# Nanobody mutations against a Bet v I/Major latex protein domain

The starting design was a 119-residue nanobody modelled against a Bet v I/Major latex protein domain-containing protein from Acereae, which it engaged mainly through CDR3 and CDR1.

Target sequence, possibly one domain of the protein: MGVITASGECAVTVAPARMYKALVVDAHNLVPKLKTQEVKSVDIVEGVAGEAGCVRLTNLADGNPVKYYKHRIDSVDKNKLCKYSLIEGDLLFDKIDKAMYTVQFEASSDGGCIIKNSTEVHVRDGQDLDEAIIKTAQNKETEYYKIVAAHLLANPDLYA

Starting design: QVKLQESGGGLVQPGESLTLSCAVSVRSVGVNILGWYRQAPGKQREMVASISRRGIANYLDSVKGRFTVSRDNTKNTVKLQMNSLKPEDTAIYYCNAKIFVLQTNLEYWGQGTQVTVSS

Predicted structure:
């Protein structure tokens, strides 16, 4: 059984609390607005948004070979950290046992935020999964953080 | 690492044919959608043809009936047979691969191959 890890970070000029609200607490509203070609909707199907035990169901846009996936928030430290897991979806579960994620929000000296993220994938016995693909997927999540930051800079009252 | 390597471009006369080929190097995952895009000078990149893992193909209206896309899932290759070429088909043609992994839609592009149809 193999474990693949990938990590990255990016700096944005938006404060940690605003980024945390956008990426953790209000993601179910913001993701469909910023990823309109990829995501049809995101629904809270269990628990309370932004709290441990929250389950988010992401419905993918029509024409996508993958129909949906679910994430559960495993633990949080408000405005600082969220740990969450991929728990259900149409694809890849014949290859992996689980995928777990950590996102950290650190204040920077310019009033902005350093966002550190990591991905941990547990590959099923006898299966193989290209590490480079996992790193690329993790990097794309980091690119989304920059899109969110740009949106918040353009909308200064949002999550203020 | 995912690499796309195109071949088959060139200079042809109107009415002639070309076959573009693209090999996709990816380990342990399938490529969900393979396709061809093109970009002429001063224009936006446009989808020319795409094909799903199950063989469902889609085409730009202006190439329907002239171009045929096909794929080999064992070799992870996609081909574009281009018949009855016209000067307006002149463009850089790019191979495109879409892979869905870990709830992420990953998109990869080749370096492009020039197709020039003499006017």
């Amino acid at each position: 059984m193999g474990v693949i890890t990938a990590s990255g970070e990016c700096a944005v000029t938006v404060a940690p609390a605003r980024m945390y609200k956008a990426l953790v607490v209000d993601a179910h509203n913001l993701v469909p607005k910023l990823k309109t070609q990829e995501v049809k909707s995101v629904d809270i199907v269990e628990g309370v948004a932004g709290e441990a035990g929250c389950v988010r169901l992401t419905n993918l846009a029509d024409g996508n070979p993958v129909k949906y996936y679910k994430h559960r928030i495993d633990s949080v430290d408000k405005n600082k950290l969220c740990k969450y897991s991929l728990i259900e979806g149409d694809l890849l579960f014949d290859k992996i046992d689980k995928a777990m994620y950590t996102v950290q929000f650190e204040a920077s000296s310019d009033g902005g935020c350093i966002i550190k993220n990591s991905t941990e994938v547990h590959v099923r016995d006898g299966q193989d999964l290209d590490e480079a693909i996992i790193k690329t997927a993790q990097n794309k999540e980091t690119e989304y953080y920059k899109i969110v930051a740009a949106h918040l800079l353009a909308n200064p009252d949002l999550y203020a | 690492q995912v690499k796309l390597q195109e071949s088959g471009g060139g200079l042809v006369q109107p009415g002639e044919s070309l076959t573009l080929s693209c090999a996709v190097s990816v380990r342990s995952v399938g490529v969900n959608i393979l396709g061809w895009y093109r970009q002429a000078p001063g224009k936006q990149r446009e989808m020319v043809a795409s094909i799903s893992r199950r063989g469902i193909a889609n085409y730009l209206d202006s190439v329907k009936g002239r171009f045929t896309v096909s794929r080999d899932n064992t070799k992870n290759t996609v081909k574009l047979q281009m018949n009855s070429l016209k000067p307006e088909d002149t463009a850089i043609y790019y191979c495109n691969a879409k892979i869905f992994v870990l709830q992420t839609n990953l998109e990869y592009w080749g370096q492009g191959t020039q197709v020039t149809v003499s006017s």

Numbering is sequential along each chain, not by an antibody scheme. In CDR3, F100, V101 and L102 lay against largely hydrophobic target residues, Q103 hydrogen-bonded to the target's strands, and T104 to L106 ran along a target helix. In CDR1, R27 and S28 met the target's acidic loop at D128 and D130. All structures and binding effects described here, however plausible, were computed rather than measured.

1. S28N+V29P+N32D left computed binding about level, so the starting design remained the running best. N28 lost the serine's hydrogen bonds to the backbone of target D128 and D130. Meanwhile, P29 settled against target K95 and L129, and position 32 exchanged contact with target P65 for a salt bridge to K95. The gains and losses may have cancelled.

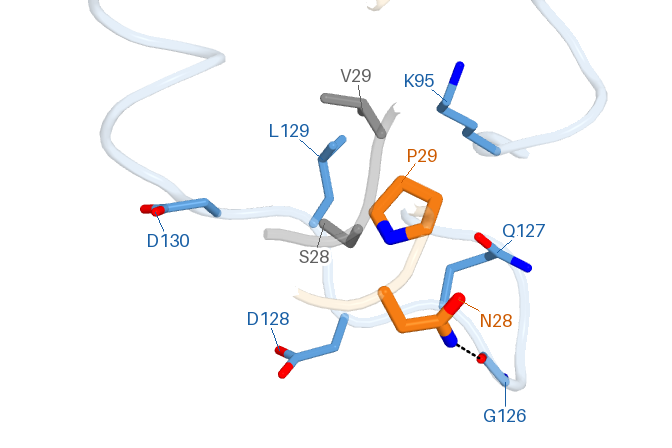
S28N and V29P near target K95 and D128 to D130, with old side chains gray, new ones orange and target residues blue. Here and below, any dashes link polar atoms that lie close in one sampled model; the text follows the consensus of the predictions, so the two can differ.

2. Q103H was predicted to be tolerated, without a gain, and was not kept. Histidine preserved the glutamine's hydrogen bonds to target H71 and Y101, added one to E141, and bonded through its backbone to D90. Extra hydrogen bonds did not by themselves improve the design.

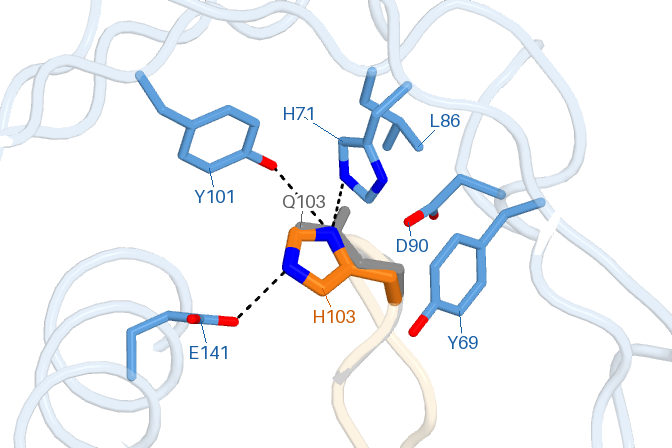
Q103H among target Y69, H71, D90, Y101 and E141.

3. Y108K was predicted to bind more weakly and was dropped. The CDR3 tyrosine had only grazed target I133 and T136, and the variant could not be placed reliably. So little contact does not explain the loss.

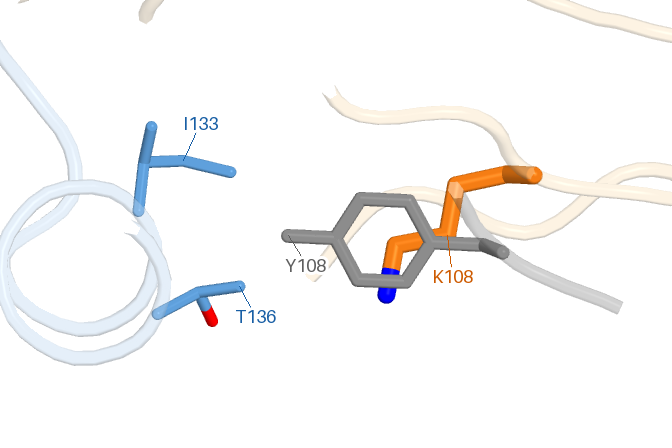
Y108K beside target I133 and T136.

4. With R27N, computed binding went down, and arginine stayed. It had formed salt bridges with target D128 and D130, which a short, neutral asparagine cannot replace. That is a likely cause, although the variant's binding mode was uncertain.

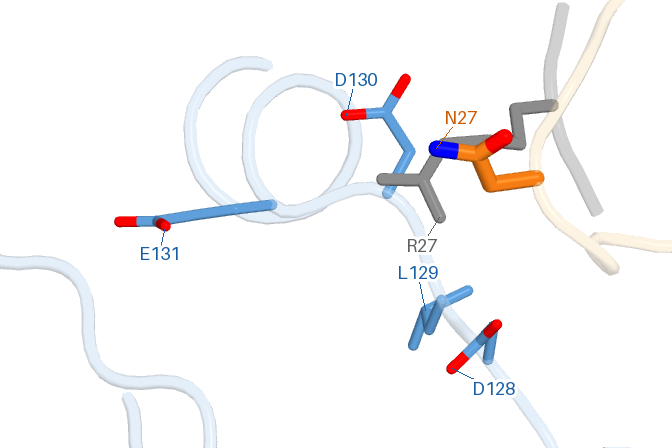
R27N beside target D128 to E131.

5. F100M+V101I+Q103F was predicted to be damaging and was discarded. No dependable complex emerged. Phenylalanine cannot make the hydrogen bonds that Q103 had made to target H71 and Y101, but the changes to the two hydrophobic CDR3 residues could also have contributed.

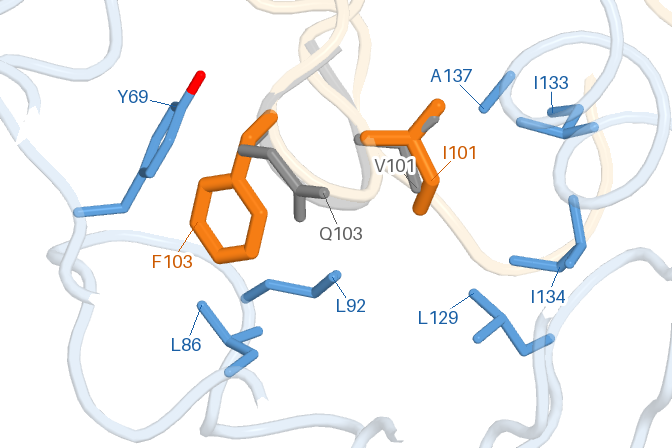
Q103F and V101I near target Y69, L86, L92 and I133.

6. L106F lowered computed binding and was not kept. The leucine had rested on T136 in the target helix. An aromatic ring may be too bulky there, though the variant's position was too uncertain to show this.

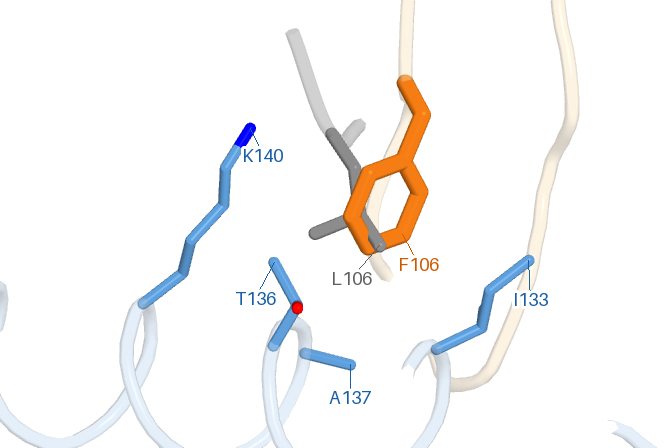
L106F beside target I133, T136, A137 and K140.

7. F100Q was predicted to bind much more tightly and became the running best. Phenylalanine had lain against target L60, V66 and Y69, whereas glutamine kept the V66 contact and hydrogen-bonded to N64. Binder I99, V101 and L102 gained contacts with target I133, A137 and A99, respectively, while L102 left target V121 and I134, and Q103 lost its bond to target Y101. A slimmer, polar side chain may suit this target loop and let CDR3 settle differently.

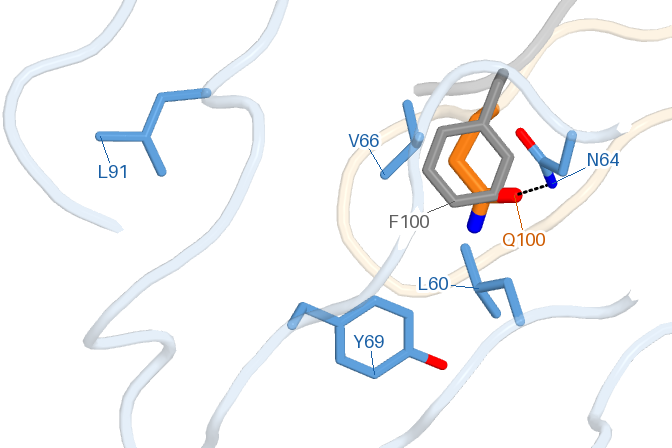
F100Q among target L60, N64, V66, Y69 and L91.

8. R27K+R53F+T104K sent computed binding sharply down from the new running best and was dropped. R27 had paired with the acidic loop, R53 in CDR2 had touched target F93, and T104 had lain against target A137 and K140 while hydrogen-bonding to E141. A lysine next to K140 might be repelled, but with no trustworthy structure and several changes, the cause stayed open.

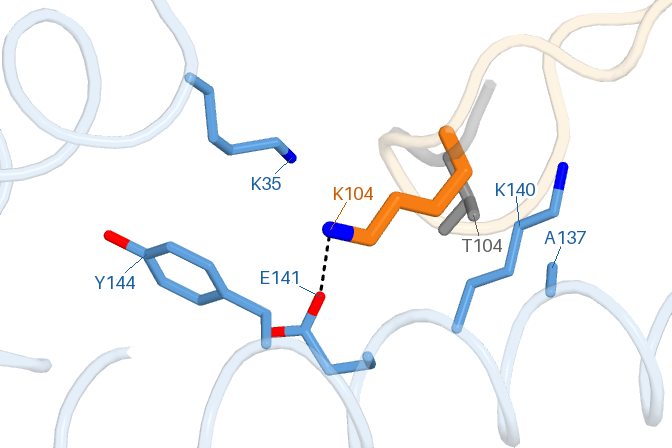
T104K near target K35, A137, K140, E141 and Y144.

9. L106Q was predicted to be highly damaging, so leucine stayed. In the running best it spanned target I133, T136, A137 and K140. The variant had no well-defined placement, and a polar amide probably covers this helix face poorly.

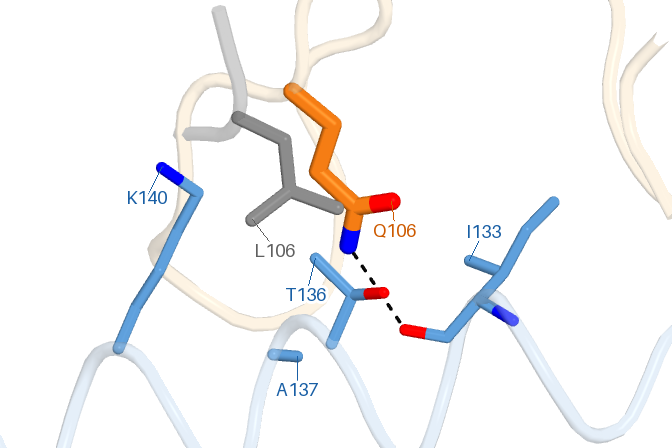
L106Q beside target I133, T136, A137 and K140.

10. I99E was predicted to bind far more weakly and was set aside. The CDR3 isoleucine had leaned on target I133. Putting a charge against that hydrophobic side chain is probably costly, although no reliable complex was available to confirm it.

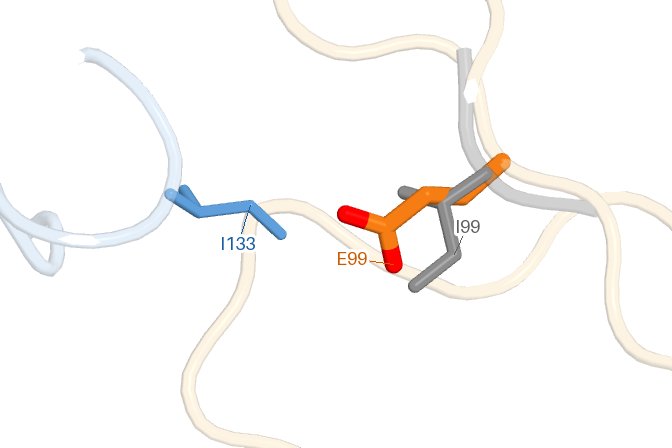
I99E beside target I133, with the variant laid onto the earlier design's pose.

11. R27Y reduced computed binding and was not carried forward. Tyrosine still touched target D128 and D130 and hydrogen-bonded to D128, but the salt bridges were gone. Together with R27N, this suggests that the acidic loop favors a positive charge over a merely polar partner.

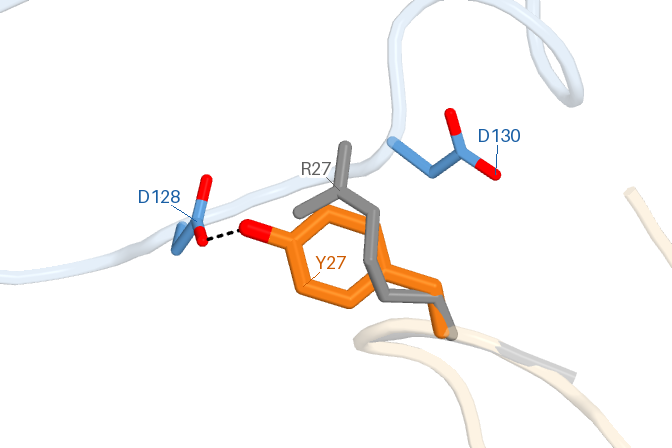
R27Y beside target D128 and D130.

12. N105L was predicted to be advantageous and joined F100Q in the running best. The backbone hydrogen bond to target K140 survived, and leucine added contact with target E38. Because the asparagine had engaged the target through its backbone, the side chain was probably free to change and supply more packing.

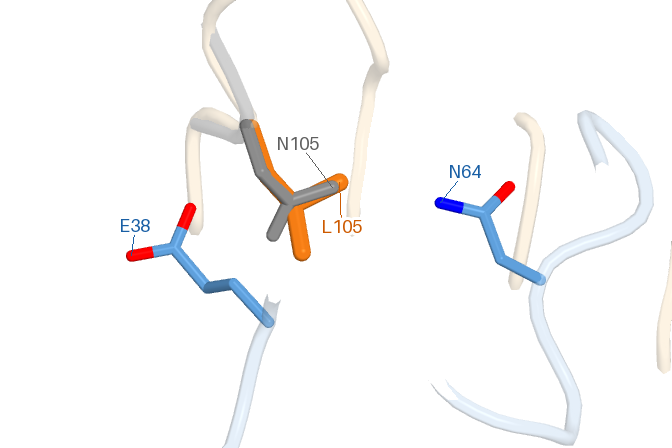
N105L near target E38 and N64.

13. With N32D+L102F+L106N, computed binding fell, and the variant was dropped. Position 32 stayed on target P65. F102 reached further hydrophobic target residues, including L91, I96 and V121, while N106 traded some helix packing for a hydrogen bond to the backbone of target I133. Binder I99 also lost its contact with I133. Given L106Q, the polar residue at 106 is a plausible cause, but it was not isolated.

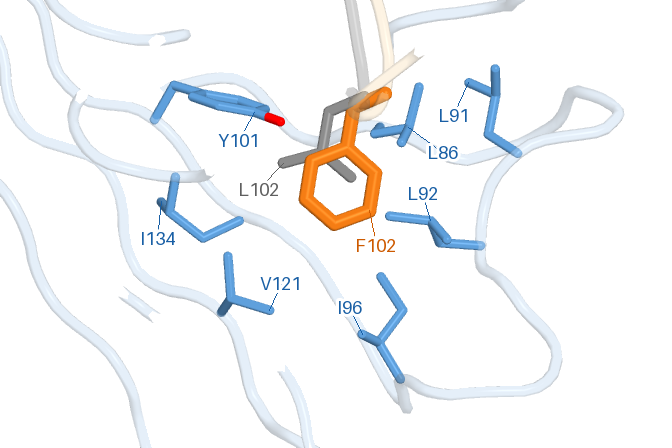
L102F among target L86, L91, L92, I96, V121 and I134.

14. G30P+N32D+Q103H was predicted to bind more tightly, and all three mutations entered the running best. P30 brushed target L92, where glycine had made no steady contact, and D32 remained on target P65. H103 kept the hydrogen bond to target H71 and added bonds to Y101 and E141. Binder L105 shifted from target E38 to P65, and Q100 and T104 lost their bonds to target N64 and E141. Proline may have stiffened CDR1, but no single mutation can be credited, and Q103H alone had been neutral in the starting design.

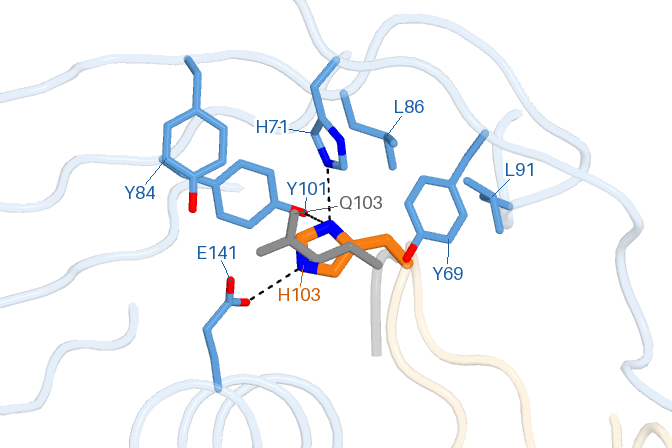
Q103H among target Y69, H71, L86, Y101 and E141.

15. L106I was predicted to be damaging and was not kept. Leucine had contacted target I133 and T136, whereas isoleucine contacted T136 and A137. The two are equal in size and similarly hydrophobic, so side-chain shape appears to matter on this helix.

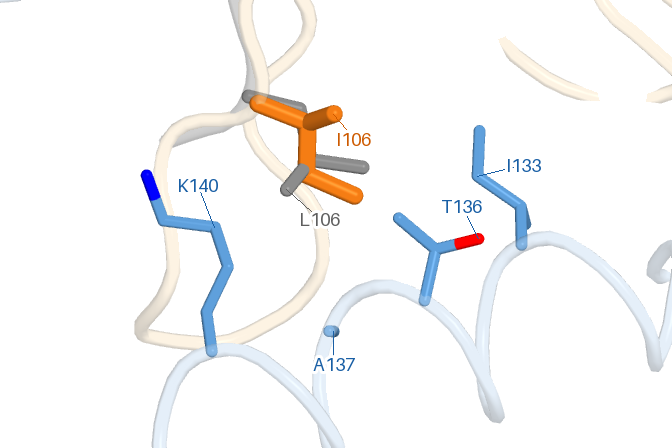
L106I beside target I133, T136, A137 and K140.

16. V29I+L102Y+L106Y brought computed binding steeply down and was discarded. V29 had sat against target L92 and I133, L102 against target L86, L92 and A99, and L106 on the helix. Each replacement was larger, so crowding is plausible, but the variant could not be positioned with confidence.

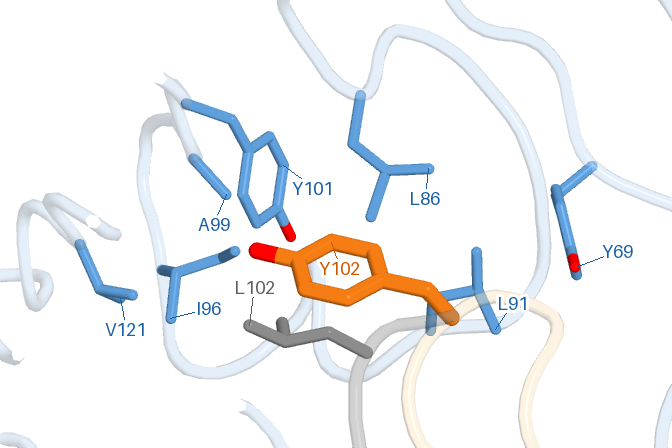
L102Y near target L86, L91, I96, A99 and V121, with the variant laid onto the earlier design's pose.

17. S28T was predicted to bind more weakly, and serine stayed. Threonine kept the hydrogen bond to the backbone of target D130 but lost the backbone bond to target K95. Neighboring binder R27 also lost its salt bridge and packing with D130, suggesting that the added methyl group disturbed the fit of CDR1 against the acidic loop.

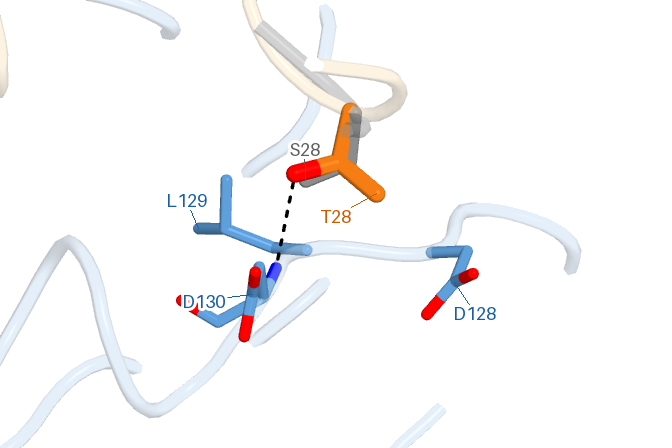
S28T beside target D128, L129 and D130.

The best design overall was variant 14, which carried G30P+N32D+F100Q+Q103H+N105L. It had a confidently modelled interface and was predicted to bind much more tightly than the starting design.

Final design: QVKLQESGGGLVQPGESLTLSCAVSVRSVPVDILGWYRQAPGKQREMVASISRRGIANYLDSVKGRFTVSRDNTKNTVKLQMNSLKPEDTAIYYCNAKIQVLHTLLEYWGQGTQVTVSS

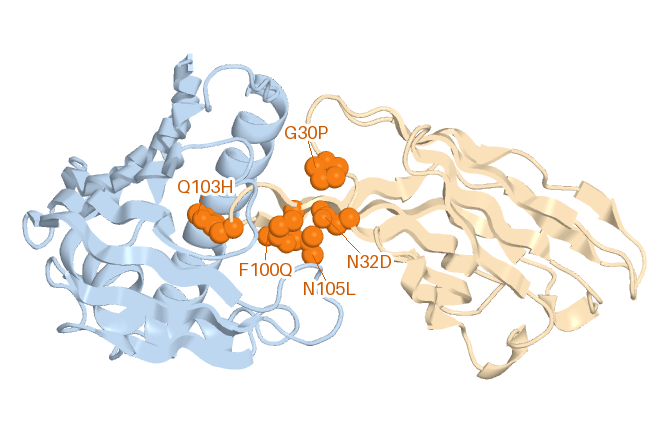
The final complex, with the target pale blue, the binder pale orange and the side chains that differ from the start shown as orange spheres.

Against this target, the predictions favor a CDR1 that complements the acidic loop, with arginine at binder position 27 for target D128 and D130 and a small serine beside it. In CDR3 they favor aliphatic side chains: I99, V101 and L106 around target I133, L102 against target L86, L92 and A99, and leucine at 105, whose backbone bonds to target K140. Polar residues have their places too. Glutamine in place of phenylalanine at binder position 100 gave the largest predicted gain, and either histidine or glutamine at 103 could hydrogen-bond to target H71 and Y101.

The predictions argue against neutral replacements at binder position 27, threonine at 28, a negative charge at 99 and lysine at 108. They also favor leaving leucine at 106, where aromatic, polar and differently branched replacements each lowered computed binding.